Interviewer: The target is a TlpA family protein disulfide reductase from Gammaproteobacteria: MLKRLTSLMIVLTCLSASCFASDDTKPLQEFADFKAQHKGKVIYLDFWASWCTPCRKSFPWMNDMQAKYQQAGLVVVSVNLDSKRDNAIAFLQQTPADFHILYDEKGLLAKQFKLKGMPSSYLFNREGELVSAHTGFNGTKKVLYEQEITQQLAQ

The starting design is a 71-residue minibinder: QDDYYENYFFILWYIMRAFENDLLTKSELEKGLSFLQSMAEKVKKLYGDEEAYEMLSSMADKFEEKIKELQ

Co-folded model of the target and the binder:
Amino acid sequence: MLKRLTSLMIVLTCLSASCFASDDTKPLQEFADFKAQHKGKVIYLDFWASWCTPCRKSFPWMNDMQAKYQQAGLVVVSVNLDSKRDNAIAFLQQTPADFHILYDEKGLLAKQFKLKGMPSSYLFNREGELVSAHTGFNGTKKVLYEQEITQQLAQ
Amino acid sequence: QDDYYENYFFILWYIMRAFENDLLTKSELEKGLSFLQSMAEKVKKLYGDEEAYEMLSSMADKFEEKIKELQ
């Protein structure tokens, strides 16, 4: 308990000048534009960072979901949280994405979604409403996530 | 149980932002490594949360690599 608060004070002191600059809202606008461009589609939204090793596990599955359900109206999009884009690029060279990537280098989208862990996923129905949110990815969870996707696609 | 980890996720993420921007001294990296390893053990042992364990271990591995580079 106390050591966590001490670590927080150190990090906050180091970050106060650089973490919450409000002069770049580009990722918020890009996501809003993405939703508008894909009105009527089901959107599967993922959050990841290069330092999140378990985030790699979902990428082949997301590629499969995009390919499998594209004509039924699924769009997969993921948001990268690295503050250094070169780290994301290196990750993607090893773990290819066949879906759209948004870059949230200042964490504005992650803050808006109030992430509770990583990887995180959010499912939007054809009306653009958030209908499901999950933390984590594994063999059991991917079955649930695909069932939720197909349920929304059938609406 | 999962609420405890989830309440601190933004703090952990800010630690990683400081790390990525080279804002941590070697001493701060060592303290951060200890903290991340301790939290990883707690989420595994107390909550059985393998995914949180993997994520926290990933963060700790990055800290350990950086500490070695500063030798």

Where do they meet?

Designer: The binder's first and third helices lie across the target's loops around W51, L81 to S83 and L115 to M118, with the third also reaching T53, K57 and K141. Every structure and outcome here comes from a prediction model, with nothing measured in a lab. Each step makes one replacement in the parent, the best binder so far.

Interviewer: What does E20->H do, in the first helix?

Designer: It is predicted to impair binding. E20 rests against the target's W51 and hydrogen-bonds to the side chain and backbone of S83, despite the like charge of D82 nearby. Histidine keeps W51 but trades those bonds for a backbone bond to K84, apparently a poor exchange.

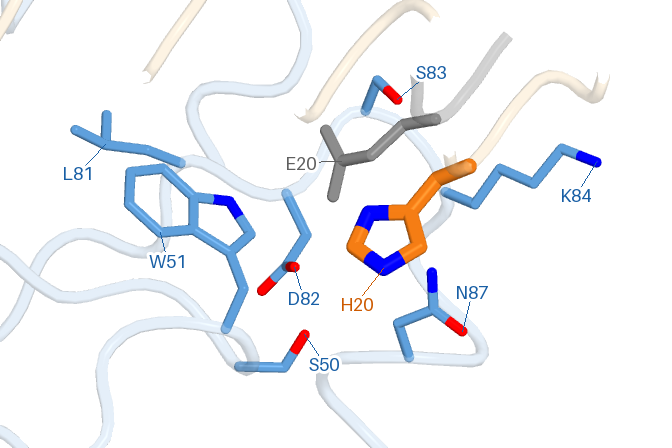
E20->H near the target's W51, S83 and K84, with the old side chain gray, the new one orange and target residues blue. Each close-up shows one of several predicted models, with close polar atoms joined by dashes; the discussion ignores those that don't recur across predictions.

Interviewer: And R17->E, a turn earlier?

Designer: It ranks lower. Arginine bonds to the target's E105 backbone and leans on K106. Glutamate bonds to S83 instead, the binder shifts, and E20 loses its own S83 bonds. Another acid may sit poorly near the target's D82 and E105.

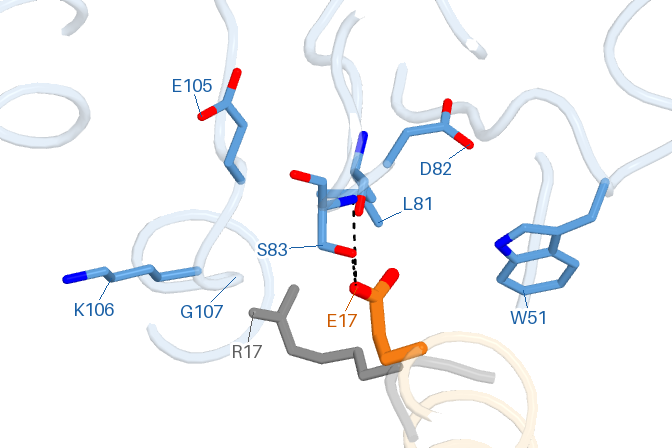
R17->E with the target's S83, E105 and K106.

Interviewer: What about E20->I?

Designer: The predicted effect is strongly negative. No reliable bound arrangement emerges, but isoleucine's side chain cannot hydrogen-bond to S83, which may be the trouble.

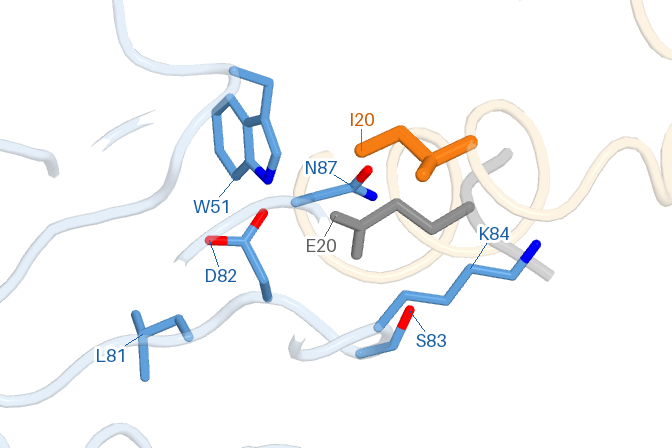
E20->I beside the target's W51, D82 and S83.

Interviewer: How does W13->F fare in that helix?

Designer: It ranks below the parent. Tryptophan touches the target's W51, L81, G107 and A110, while phenylalanine keeps only L81 and G107. Its flat ring seems to fit this patch less well.

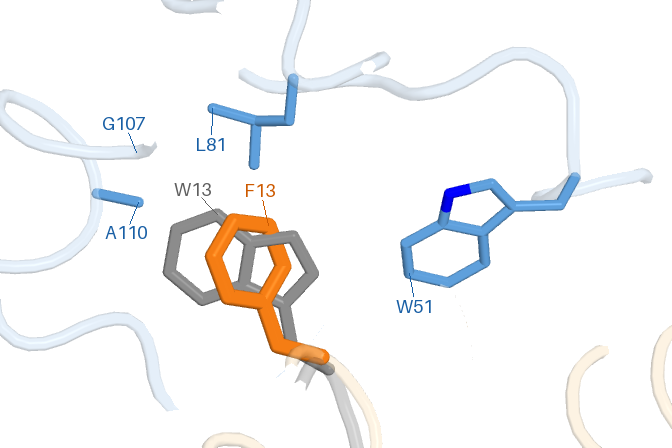
W13->F among the target's W51, L81, G107 and A110.

Interviewer: In the third helix, S58->T?

Designer: That is predicted to impair binding. Serine bonds to both the backbone and side chain of the target's T53. Threonine keeps only the side-chain bond and the binder shifts, perhaps to accommodate the extra methyl group.

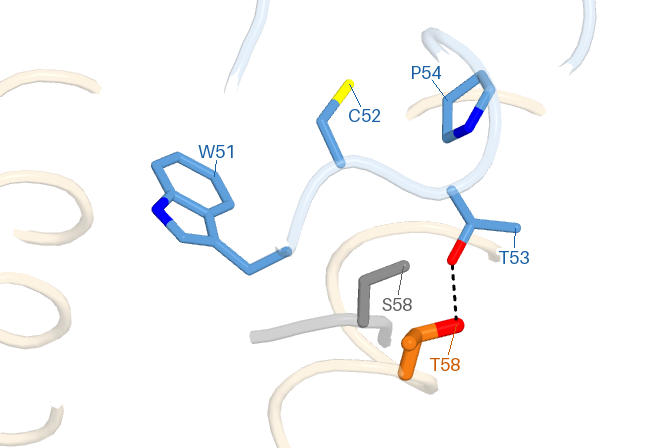
S58->T near the target's C52, T53 and P54.

Interviewer: Back in the first helix, F9->H?

Designer: The predicted effect is negative. Phenylalanine lies along the target's loop from L115 to M118, whereas histidine retains just M118. The binder moves, and its E51 loses contact with the target's G136 and its side-chain bond to N138. A smaller, polar ring probably covers this loop poorly.

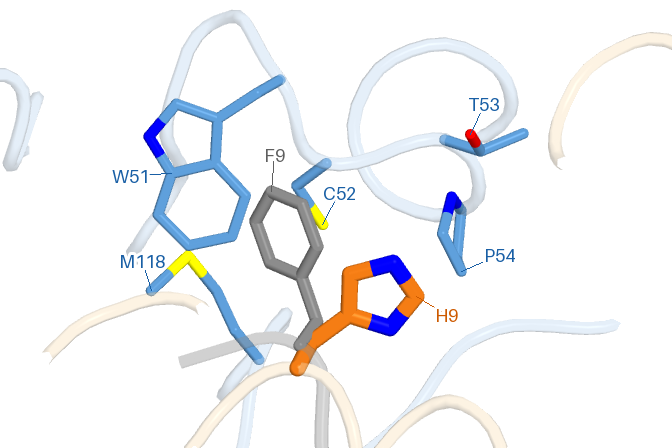
F9->H near the target's M118, with the old binder laid onto the new pose.

Interviewer: What comes of I15->V?

Designer: The ranking is essentially unchanged. Neither side chain makes lasting contact with the target, so the parent stays.

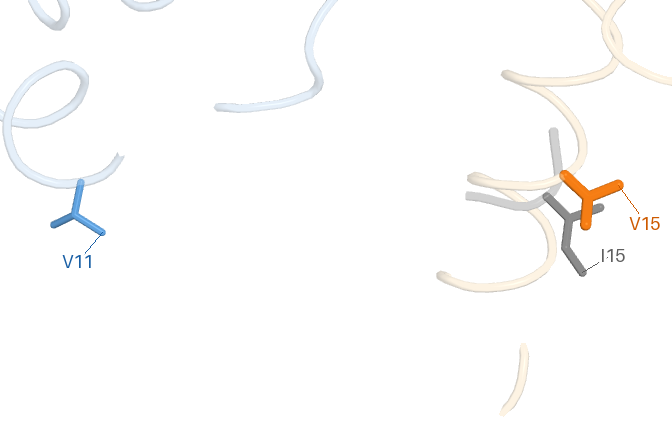
I15->V with the target's V11.

Interviewer: And F10->H?

Designer: The predicted effect is neutral. Phenylalanine meets the target's K111, K114 and L115, while histidine only grazes L115 as the binder shifts. Those contacts appear dispensable, though the parent keeps F10.

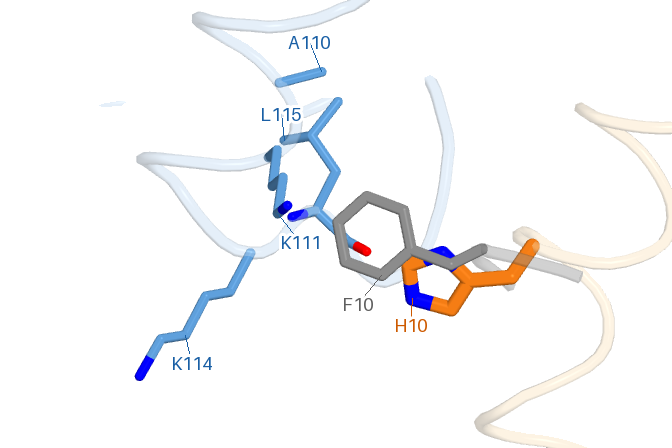
F10->H beside the target's K111, K114 and L115.

Interviewer: What happens with F9->N?

Designer: It ranks far lower, and the model cannot place the binder with confidence. Small, polar asparagine presumably cannot replace the nonpolar surface that F9 lays against the target's L115 to M118.

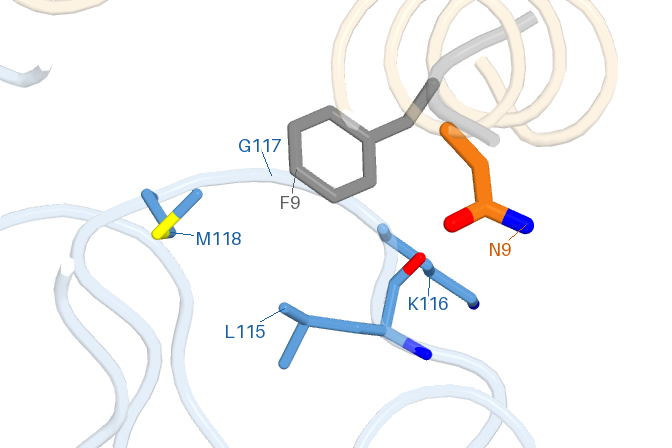
F9->N at the target's loop from L115 to M118.

Interviewer: And E20->N?

Designer: It is predicted to impair binding severely, leaving no dependable complex to inspect. Asparagine can hydrogen-bond, but it is shorter than glutamate and may not reach the target's S83 properly.

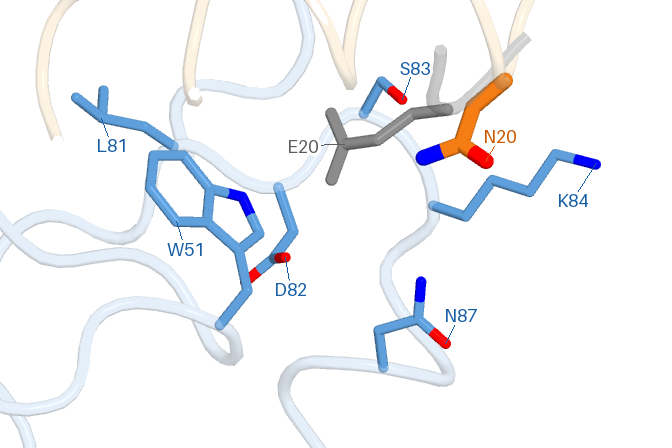
E20->N near the target's D82, S83 and N87.

Interviewer: What does R17->A give?

Designer: It is predicted to improve binding and becomes the parent. Alanine gives up the target's E105 and K106 and just brushes S83. The binder resettles: F9 reaches the target's L81, and W13 bonds to the L81 backbone and meets E105, although some contacts go, including S58's bond to the T53 side chain. Since glutamate ranks lower here, the gain probably comes from making room with a small, uncharged residue.

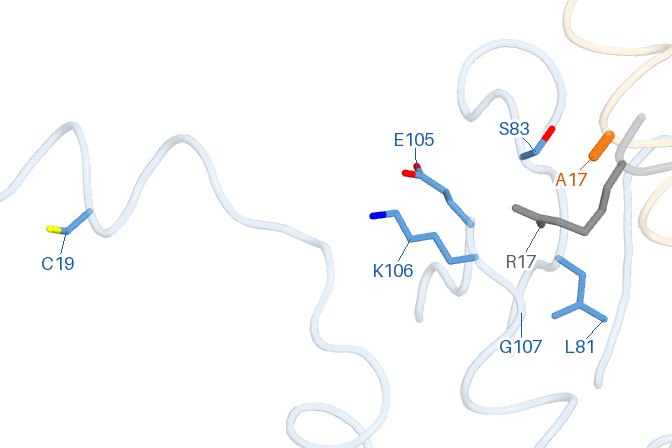
R17->A with the target's S83, E105 and K106.

Interviewer: On that parent, F9->Y?

Designer: The step ranks lower. Tyrosine still follows the target's L115 to M118 but loses L81, and as the binder shifts, W13 loses its L81 backbone bond. Like histidine and asparagine, it brings polarity where the target seems to prefer plain hydrocarbon.

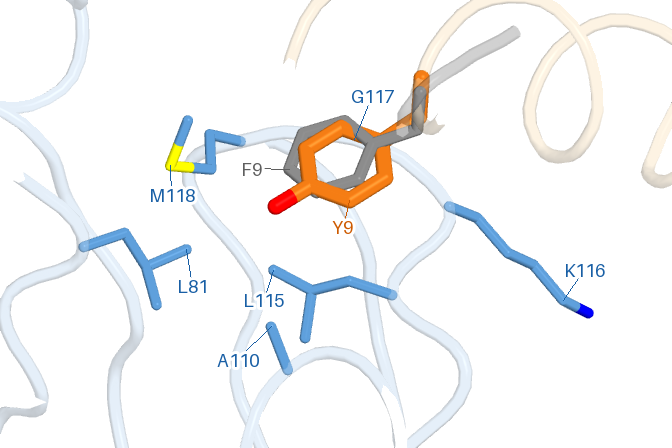
F9->Y near the target's L81 and L115 to M118.

Interviewer: What about the binder's E51->T, in the third helix?

Designer: The predicted effect is positive, so it is carried forward. Glutamate touches the target's G136, bonds to N138 and the F137 backbone, and forms a salt bridge with K141. Threonine simply nestles against T135 and G136. The contacts alone don't explain the gain, though exposed polar pairs often barely repay the cost of shedding water.

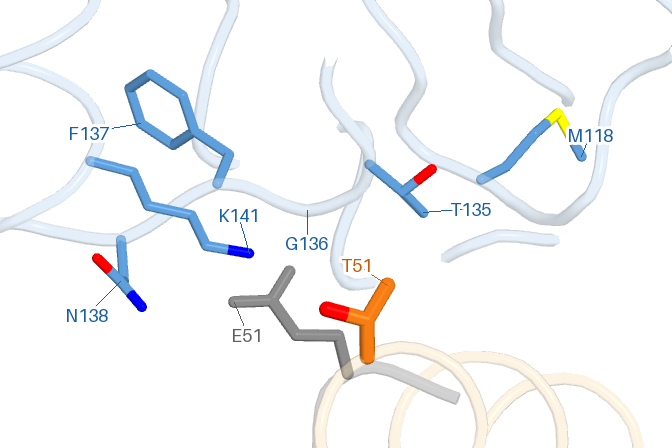
E51->T with the target's T135, G136, N138 and K141.

Interviewer: How does E20->Q compare?

Designer: It ranks level with the parent, which keeps E20. Glutamate by now bonds to the target's N87 as well as S83. Glutamine preserves the S83 bonds, touches N87 and bonds to D82, with no charge repulsion. This suggests that reach and a hydrogen-bonding tip matter more than negative charge.

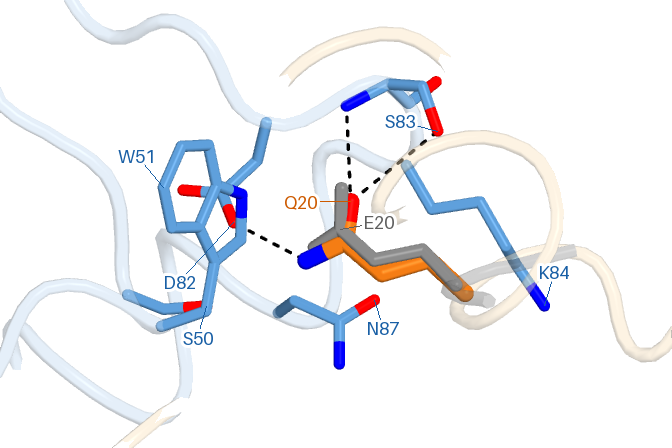
E20->Q among the target's D82, S83 and N87.

Interviewer: And W13->L?

Designer: It ranks higher and becomes the parent. In the previous parent, tryptophan bonds to the target's L81 backbone and spreads over L81 and E105 to G107. Leucine sits against W51 and L81. Phenylalanine misses W51, so engaging both hydrophobic residues may count for more than size, though that comparison involves different parents.

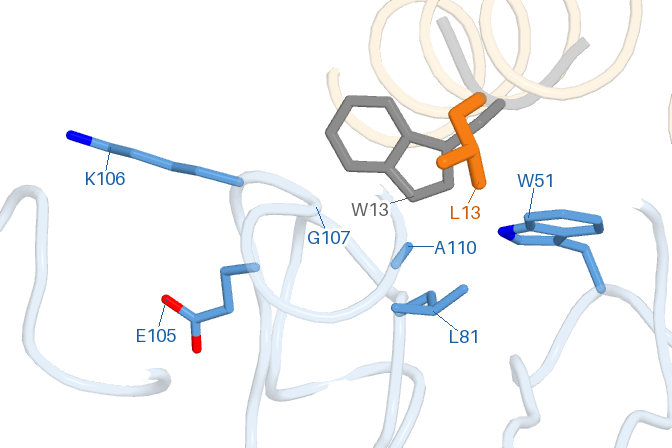
W13->L with the target's W51, L81 and E105 to G107.

Interviewer: What does D3->K do, near the binder's N-terminus?

Designer: The prediction shows no clear change, and D3 stays. Neither residue holds a contact with the target. Elsewhere F10 gains the target's K114 and L115 while S58 loses a bond to T53, to no evident net effect.

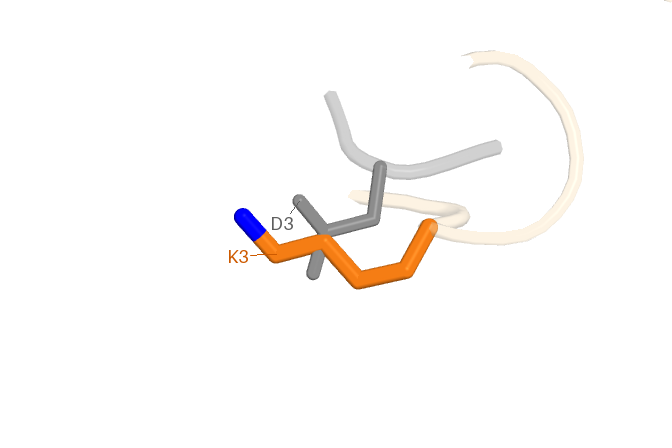
D3->K, with no target residue close enough to be drawn.

Interviewer: And E20->K?

Designer: The predicted effect is sharply negative, with no trustworthy placement of the binder. Lysine might seem a natural partner for the target's D82, but it cannot accept hydrogen bonds from S83 as glutamate and glutamine can, a plausible cause.

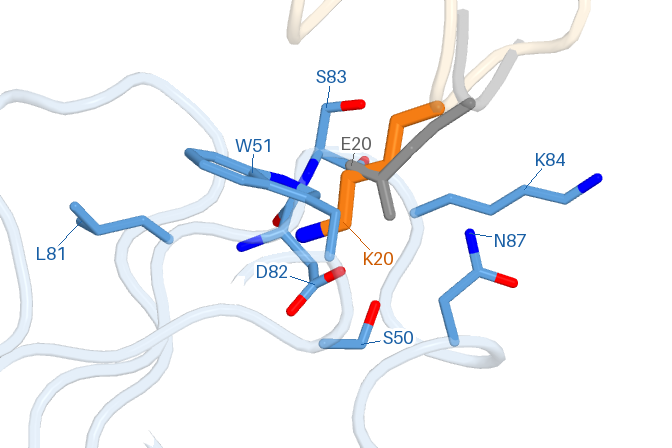
E20->K near the target's D82, S83 and N87, with the variant laid onto the earlier design's pose.

Interviewer: Which design ranks highest overall?

Designer: The one combining R17->A, E51->T and W13->L. It ranks far above the start and has a confidently predicted interface: QDDYYENYFFILLYIMAAFENDLLTKSELEKGLSFLQSMAEKVKKLYGDETAYEMLSSMADKFEEKIKELQ

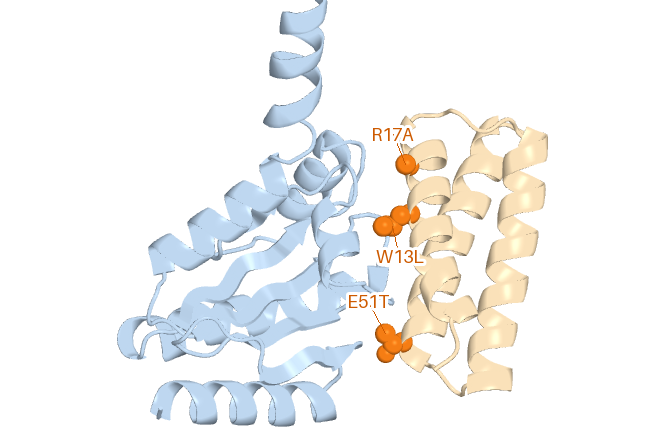
The final complex, with the target pale blue, the binder pale orange and side chains that differ from the start as orange spheres.

Interviewer: So what does this target want from a binder?

Designer: The predictions favor a nonpolar center: phenylalanine at binder position 9, against the target's L81 and L115 to M118, and leucine at 13, against W51 and L81. The binder's M16, M59 and K62 also surround W51, though no step tests them. Position 20 does best with glutamate or glutamine bonding to the target's S83, and 58 with serine beside T53. Smaller, uncharged residues are favored at binder positions 17 and 51, alanine and threonine respectively, even at the cost of hydrogen bonds and a salt bridge. Positions 3, 10 and 15 tolerate the replacements tried.

The predictions argue against polar groups at 9, glutamate at 17, phenylalanine at 13 and threonine at 58. At 20 they disfavor histidine and, far more strongly, a side chain that is too short, purely hydrophobic or positively charged.